# Mutations in a helical minibinder against LYR motif-containing protein 2

A lone tryptophan marked the site on LYR motif-containing protein 2 from Zygoptera, a largely helical surface of mixed hydrophobic and polar residues.

Target sequence: MAGKITPTLSLKQFMMRKQVLGLYRSILRTIREVPGEKNKKELKDWVRADFRSNMHVIDENAVKVLLQHGKTFQEELRRSLSMSR

Starting 65-residue minibinder: MSEAERRLRRRLEDAKRMLERAERELERRARRGEEISASEIVAALGPARSAILIQTILLREPERQ

Backbone model:
């Protein structure tokens, strides 16, 4: 068999993947506060699809943009939930 | 309409205007021949799209019995 052909992730890439995964889990926890099971499902499905479509991204600058987008999404969700109470 | 609903609706309308402005700016750049990356599109449109999605969902009435 040929030798290894898969590139090894740099330390930065590995740490950024951990950040993405942590943010994804944190967003799913926040979605638990959303009223209505249909609404929860819609948001979870959207977040899962967004995560899946971006999980292969390795470019450092592109990952930083996606992390900021996810953080902005979570902040907006938290703010909107606060306004709805 | 409750105060909470009014706040969410105002934020939704603001987000729609914000999205329209961002889309027009991207269109102007494209017409000038600028190359626009996927990450630039996410950065430009993401905040407004997130707000629209979330506030539209939260403004739906929960199912009643």
């Amino acid at each position: 068999m040929a030798g290894k052909i898969t590139p090894t992730l740099s330390l930065k890439q590995f740490m950024m993947r951990k950040q993405v995964l942590g943010l994804y889990r944190s967003i799913l926890r926040t979605i638990r506060e959303v009223p209505g099971e249909k609404n929860k499902k819609e948001l979870k499905d959207w977040v899962r699809a967004d995560f899946r479509s971006n999980m292969h991204v390795i470019d450092e600058n592109a990952v930083k943009v996606l992390l900021q987008h996810g953080k902005t999404f979570q902040e907006e969700l938290r703010r909107s939930l606060s306004m709805s109470r | 309409m409750s105060e909470a609903e009014r706040r969410l609706r105002r934020r939704l309308e603001d987000a729609k205007r914000m999205l329209e402005r961002a889309e027009r700016e991207l269109e102007r750049r494209a017409r000038r021949g600028e190359e626009i990356s996927a990450s630039e599109i996410v950065a430009a449109l993401g905040p407004a799209r997130s707000a629209i999605l979330i506030q539209t969902i939260l403004l739906r009435e929960p199912e009643r019995q």

All structures and effects on binding were computed predictions, presumably reasonable but never measured. Each candidate carried one mutation in the template, the best binder up to that point.

## 1. Ala51 to Met

Mutating Ala51 to Met, in the binder's second helix, was predicted to be harmful. Both side chains rested against target Glu76, so the extra length found no new partner, while binder Arg11 stopped packing against target Arg79. Methionine may have crowded this charged patch, and alanine stayed.

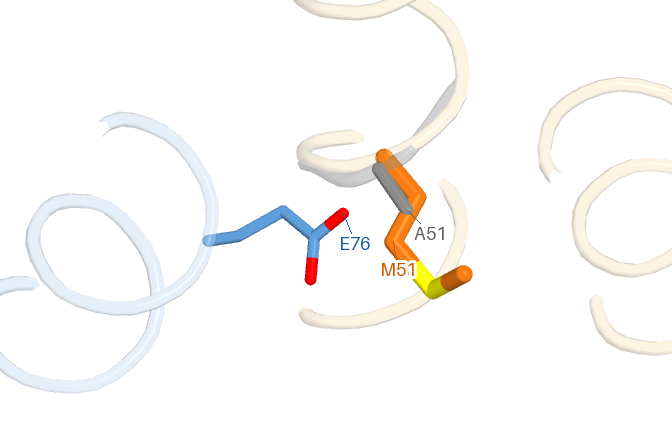
Ala51 to Met beside target Glu76, with the old side chain in gray, the new one in orange and the target residue in blue. In every panel, a dashed line is a polar contact in that particular model; a bond that most other predictions lack is treated as absent in the text.

## 2. Glu61 to Asp

Glu61 to Asp, in the binder's C-terminal loop, was predicted to be helpful and entered the template. Neither acid touched the target consistently, but binder Gln65 gained contact with target Lys38 and a hydrogen bond to target Asn39. The shorter side chain may have acted indirectly, by repositioning the tail.

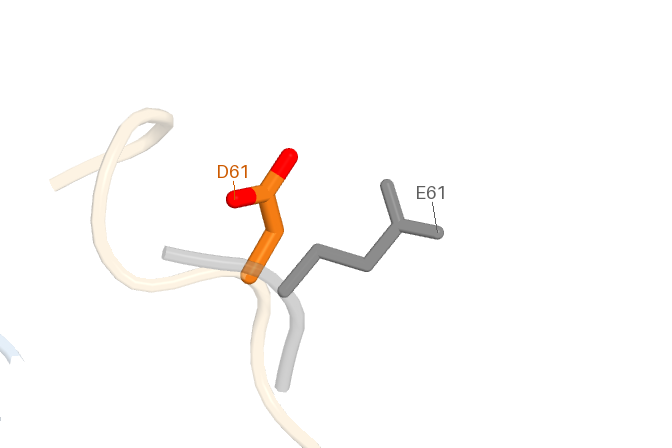
Glu61 to Asp, with no target residue near enough to be drawn.

## 3. Ile57 to Val

Replacing Ile57 with Val, late in the second helix, was predicted to be helpful, and this candidate became the template. Valine preserved the backbone hydrogen bond to target Asn39 and the packing against target Asn39, Glu42 and Leu43. These unchanged contacts did not explain the gain.

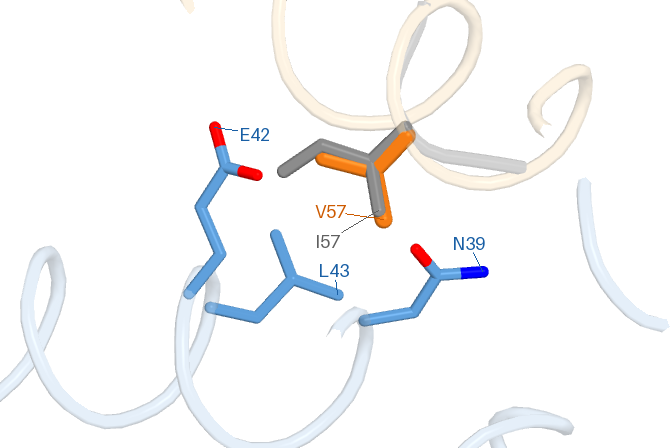
Ile57 to Val beside target Asn39, Glu42 and Leu43.

## 4. Leu58 to Gln

At the next helical position, Leu58 to Gln was predicted to be very harmful. Leucine had lain against target Val34, Ser80 and Leu81, whereas the glutamine candidate could not be placed reliably on the target. A polar amide probably suited this largely hydrophobic patch poorly.

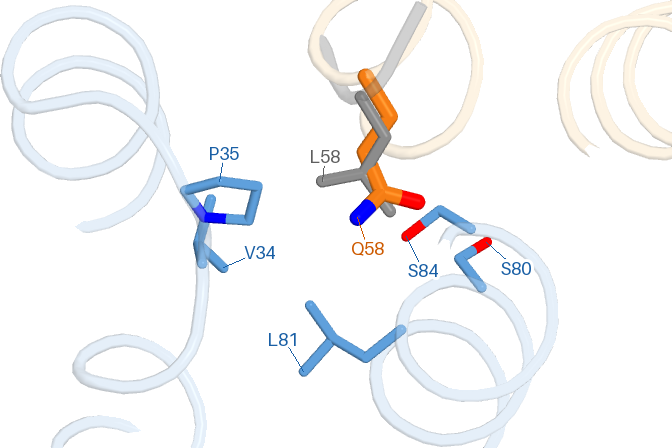
Leu58 to Gln with target Val34, Pro35, Ser80, Leu81 and Ser84.

## 5. Gln55 to Tyr

The second-helix mutation Gln55 to Tyr was predicted to be strongly harmful. Glutamine had hydrogen-bonded to target Glu76 and Ser80; tyrosine leaned on both but bonded only to Glu76. Binder Leu8 also lost target Ser84, and binder Leu58 lost target Val34, suggesting that the bulky ring disturbed the surrounding fit.

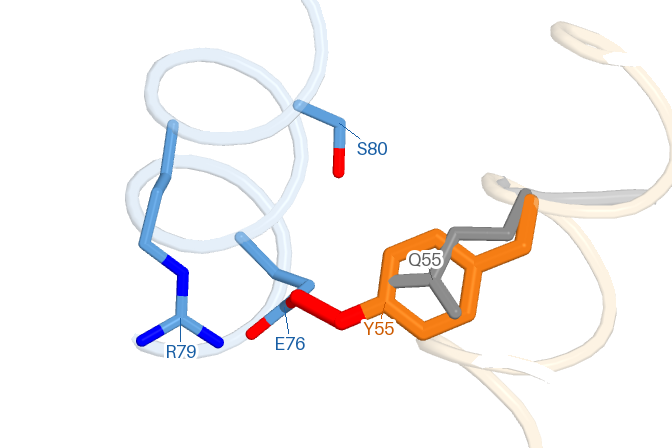
Gln55 to Tyr near target Glu76, Arg79 and Ser80.

## 6. Val57 to Arg

Changing Val57 to Arg was predicted to be severely harmful. Valine had sat against target Asn39, Glu42 and Leu43, but arginine yielded no dependable model of the complex. Although it could in principle pair with Glu42, its long, charged side chain was probably hard to accommodate beside Leu43.

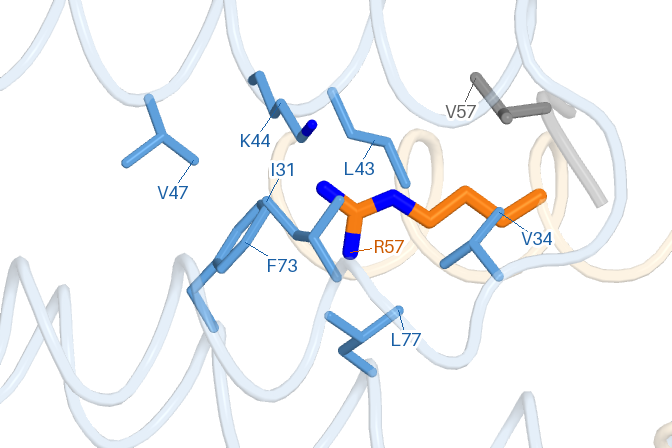
Val57 to Arg, superimposed on the template's pose, with nearby target residues including Ile31, Val34, Leu43, Phe73 and Leu77.

## 7. Leu58 to Phe

Leu58 to Phe, an aromatic substitution, was predicted to be very harmful. The ring kept leucine's partners and added target Leu77 and Ser84, while binder Ser39 reached target Ala62. However, the hydrogen bonds from binder Gln55 to target Ser80 and from the binder's Val57 backbone to target Asn39 disappeared, and binder Leu8 left Ser84. The ring seemingly gained its contacts at its neighbors' expense.

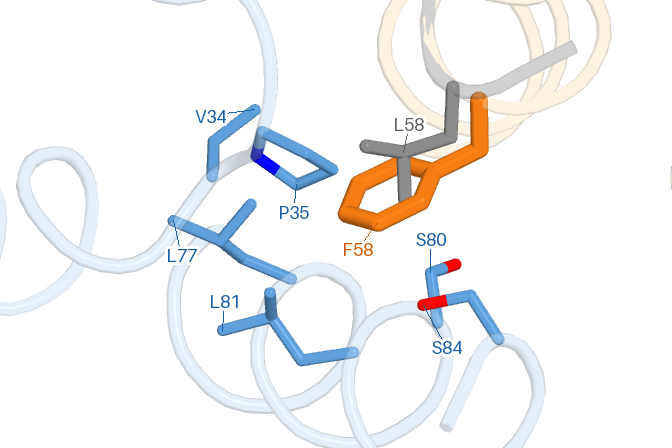
Leu58 to Phe among target Val34, Pro35, Leu77, Ser80, Leu81 and Ser84.

## 8. Gln55 to Thr

Exchanging Gln55 for Thr was predicted to be harmless but offered no advantage, so the template kept glutamine. Threonine only grazed target Glu76 and Ser80, forfeiting the hydrogen bonds, while binder Gln65 gained packing against target Asn39. Taken with the tyrosine candidate, this suggested that avoiding bulk mattered more here than hydrogen bonding.

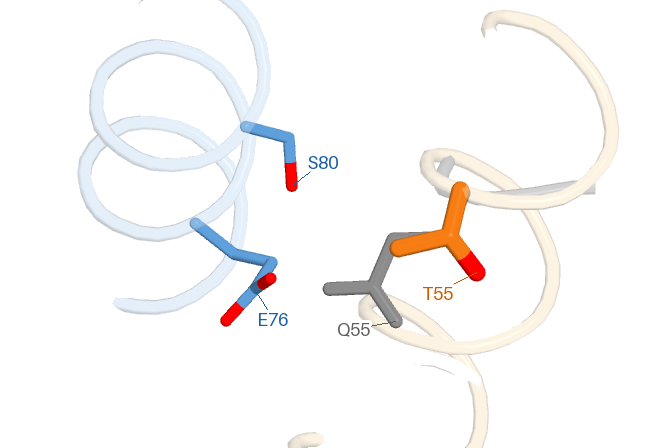
Gln55 to Thr beside target Glu76 and Ser80.

## 9. Arg7 to Gly

In the binder's first helix, Arg7 to Gly was predicted to be harmful. Arginine had lain along target Met83 and hydrogen-bonded to the backbone of target Met83 and Arg85. Glycine scarcely reached Met83, and binder Leu8 lost target Ser84. The mutation likely loosened the hold on the target's C-terminus, and glycine's flexibility may also have weakened the helix.

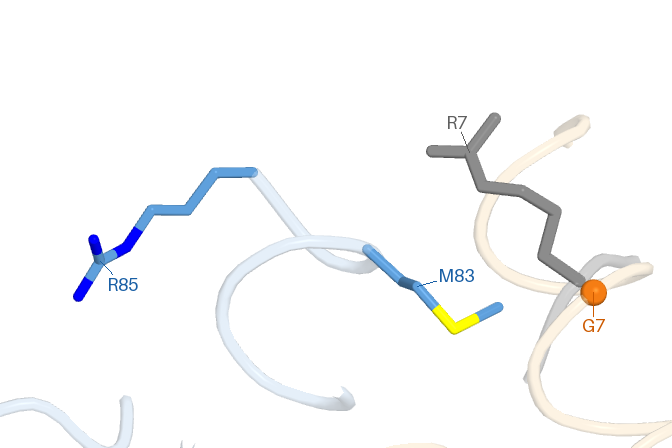
Arg7 to Gly with target Met83 and Arg85.

## 10. Ala4 to Lys

One helical turn earlier, Ala4 to Lys was predicted to be harmful. Lysine retained alanine's contact with target Ser84 and reached target Arg85, hydrogen-bonding to its backbone. Elsewhere, binder Leu58 lost target Val34, and binder Gln65 lost its bond to target Asn39. Those losses, perhaps with repulsion between lysine and arginine, may have outweighed the local gain.

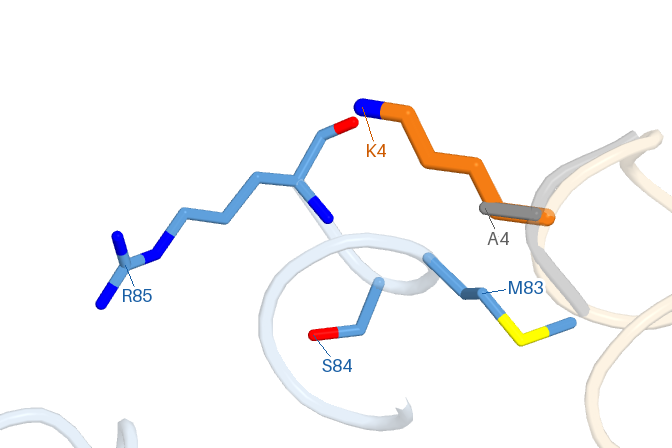
Ala4 to Lys near target Met83, Ser84 and Arg85.

## 11. Val42 to Ile

Val42 to Ile, early in the second helix, was predicted to be harmless, though it was not adopted. Both residues packed against target Val65 and His69. The position apparently had room for a slightly larger hydrophobic side chain but drew no benefit from it.

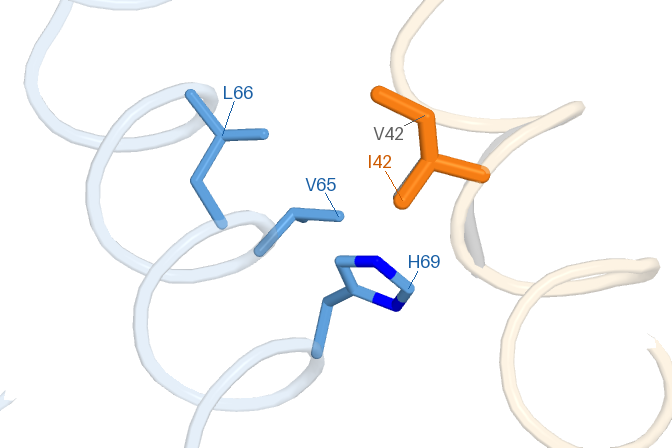
Val42 to Ile beside target Val65, Leu66 and His69.

## 12. Arg64 to Gln

In the binder's tail, Arg64 to Gln was predicted to be neutral and left the template unchanged. Arginine had no persistent target partner, and glutamine merely brushed target Gly36. Binder Gln65 lost its hydrogen bond to target Asn39, which suggested that this bond alone counted for little.

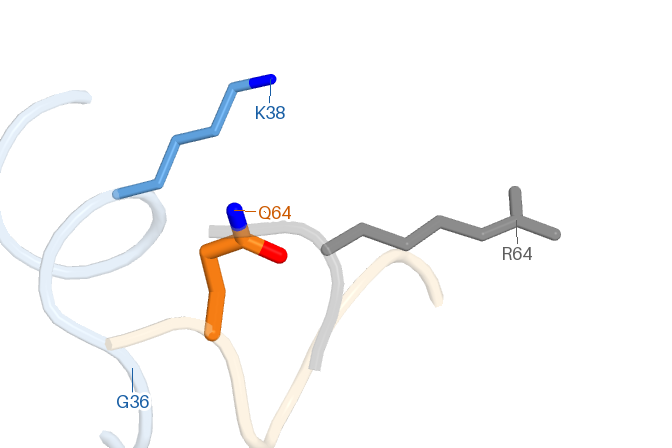
Arg64 to Gln near target Gly36 and Lys38, with the template superimposed on the candidate's pose.

## 13. Val57 to His

Mutation of Val57 to His was predicted to be highly harmful. Whereas valine had fitted against target Asn39, Glu42 and Leu43, the histidine candidate's placement was too uncertain to assign contacts. Together with the isoleucine and arginine results, this pointed to a tight space favoring a small aliphatic residue.

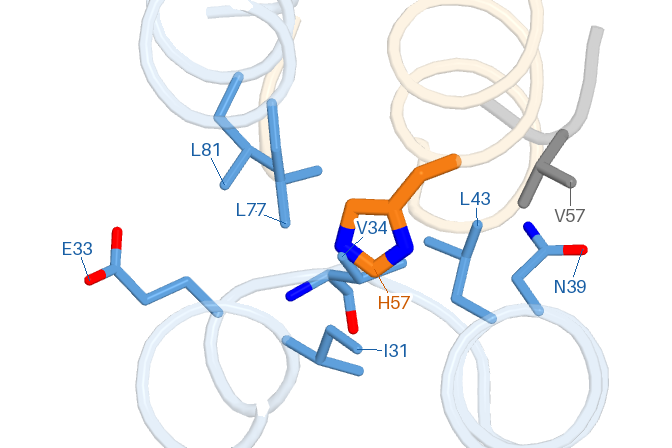
Val57 to His, superimposed on the template's pose, with nearby target residues including Val34, Asn39, Leu43 and Leu77.

## 14. Pro47 to Thr

Midway along the second helix, Pro47 to Thr was predicted to be very harmful. Either residue met target Thr72, but with threonine, binder Leu58 lost target Val34 and binder Gln65 lost its bond to target Asn39. The local contact did not explain the penalty. Proline often bends a helix, and here it may have aligned the downstream residues with the target.

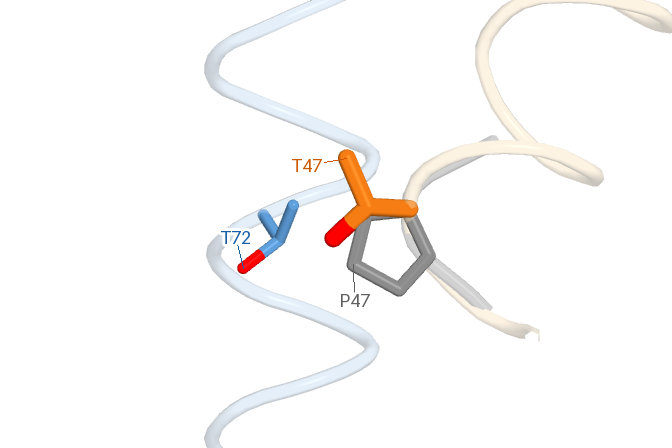
Pro47 to Thr beside target Thr72.

## 15. Gly46 to Ala

The adjacent mutation, Gly46 to Ala, was predicted to be strongly harmful. Glycine had only skimmed target His69, whereas alanine pressed against it. Binder Val42 lost target Val65 and His69, and the bond from binder Gln65 to target Asn39 vanished. Although alanine usually stabilizes helices, even its methyl group may have wedged these surfaces apart.

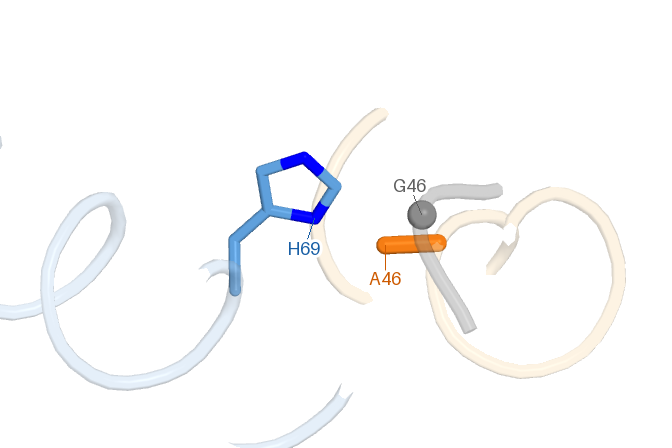
Gly46 to Ala next to target His69.

## 16. Leu53 to Met

Further along the second helix, Leu53 to Met was predicted to be helpful and was carried into the template. Methionine kept leucine's packing against target Leu43 and Trp46 and extended it to target Glu42. Its flexible, unbranched chain may have followed this surface more closely, and sulfur often interacts favorably with aromatic rings.

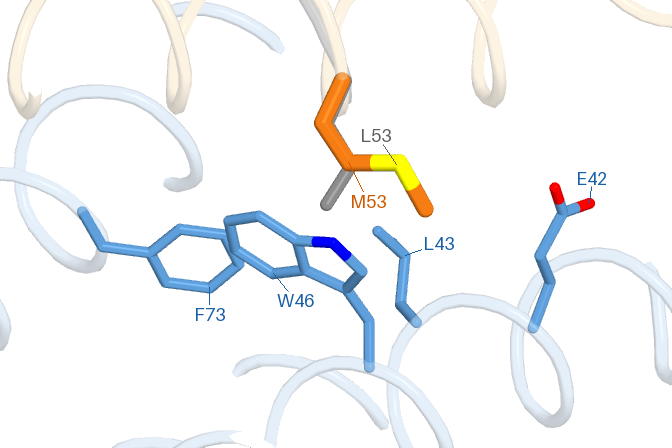
Leu53 to Met among target Glu42, Leu43, Trp46 and Phe73.

## 17. Val42 to Glu

Replacing Val42 with Glu was predicted to be severely harmful. Valine had nestled against target Val65, Leu66 and His69, while glutamate made no lasting contact. Binder Gln65 also lost its packing against target Gly36 and its bond to the backbone of target Lys38. Since isoleucine had been tolerated, placing a charge against this hydrophobic patch was the likely cause.

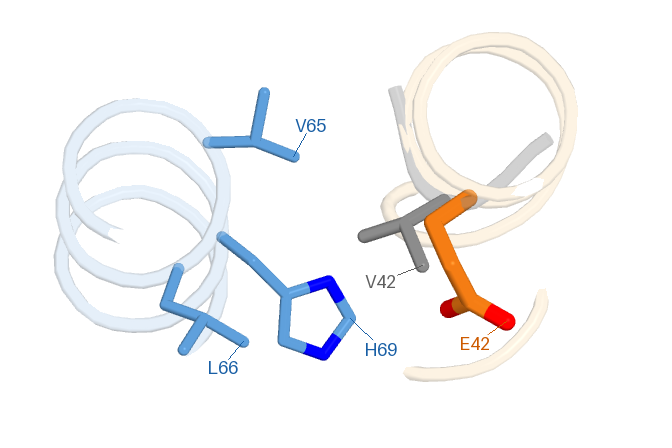
Val42 to Glu with target Val65, Leu66 and His69.

## The final design and the target's preferences

The best design combined Glu61 to Asp, Ile57 to Val and Leu53 to Met. It was predicted to be far better than the starting binder, and its interface was modelled with confidence.

Final sequence: MSEAERRLRRRLEDAKRMLERAERELERRARRGEEISASEIVAALGPARSAIMIQTVLLRDPERQ

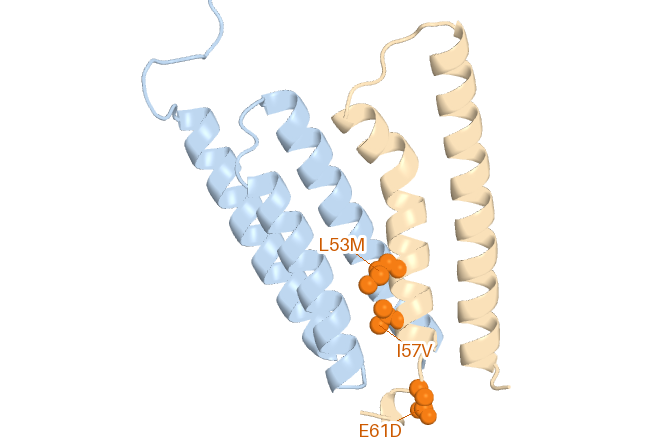
The whole final complex, with the target in pale blue, the binder in pale orange and the side chains that differ from the start as orange spheres.

The predictions favored a second helix bearing closely sized hydrophobic side chains: methionine at binder position 53 against target Leu43 and Trp46, valine at 57 against target Asn39 and Leu43, leucine at 58 against target Ser80 and Leu81, and valine or isoleucine at 42 against target Val65 and His69. They also favored keeping binder Gly46, Pro47 and Ala51, probably for close approach and helix shape, and either glutamine or threonine at 55.

On the binder's first helix, Ala4 and Arg7 were preferred opposite the target's C-terminus, while in its tail Asp61 appeared to help indirectly. Binder Ile54 packed against target Phe73 and Leu77, and binder Arg11 and Arg60 formed salt bridges with target Glu76 and Glu42, respectively, although no candidate tested their importance.

The predictions disfavored a negative charge at binder position 42, large polar residues at 57, an amide at 58, and added bulk at 46, 51, 55 or 58. They favored side chains that preserved the fit of their neighbors over those that gained contacts by disturbing it.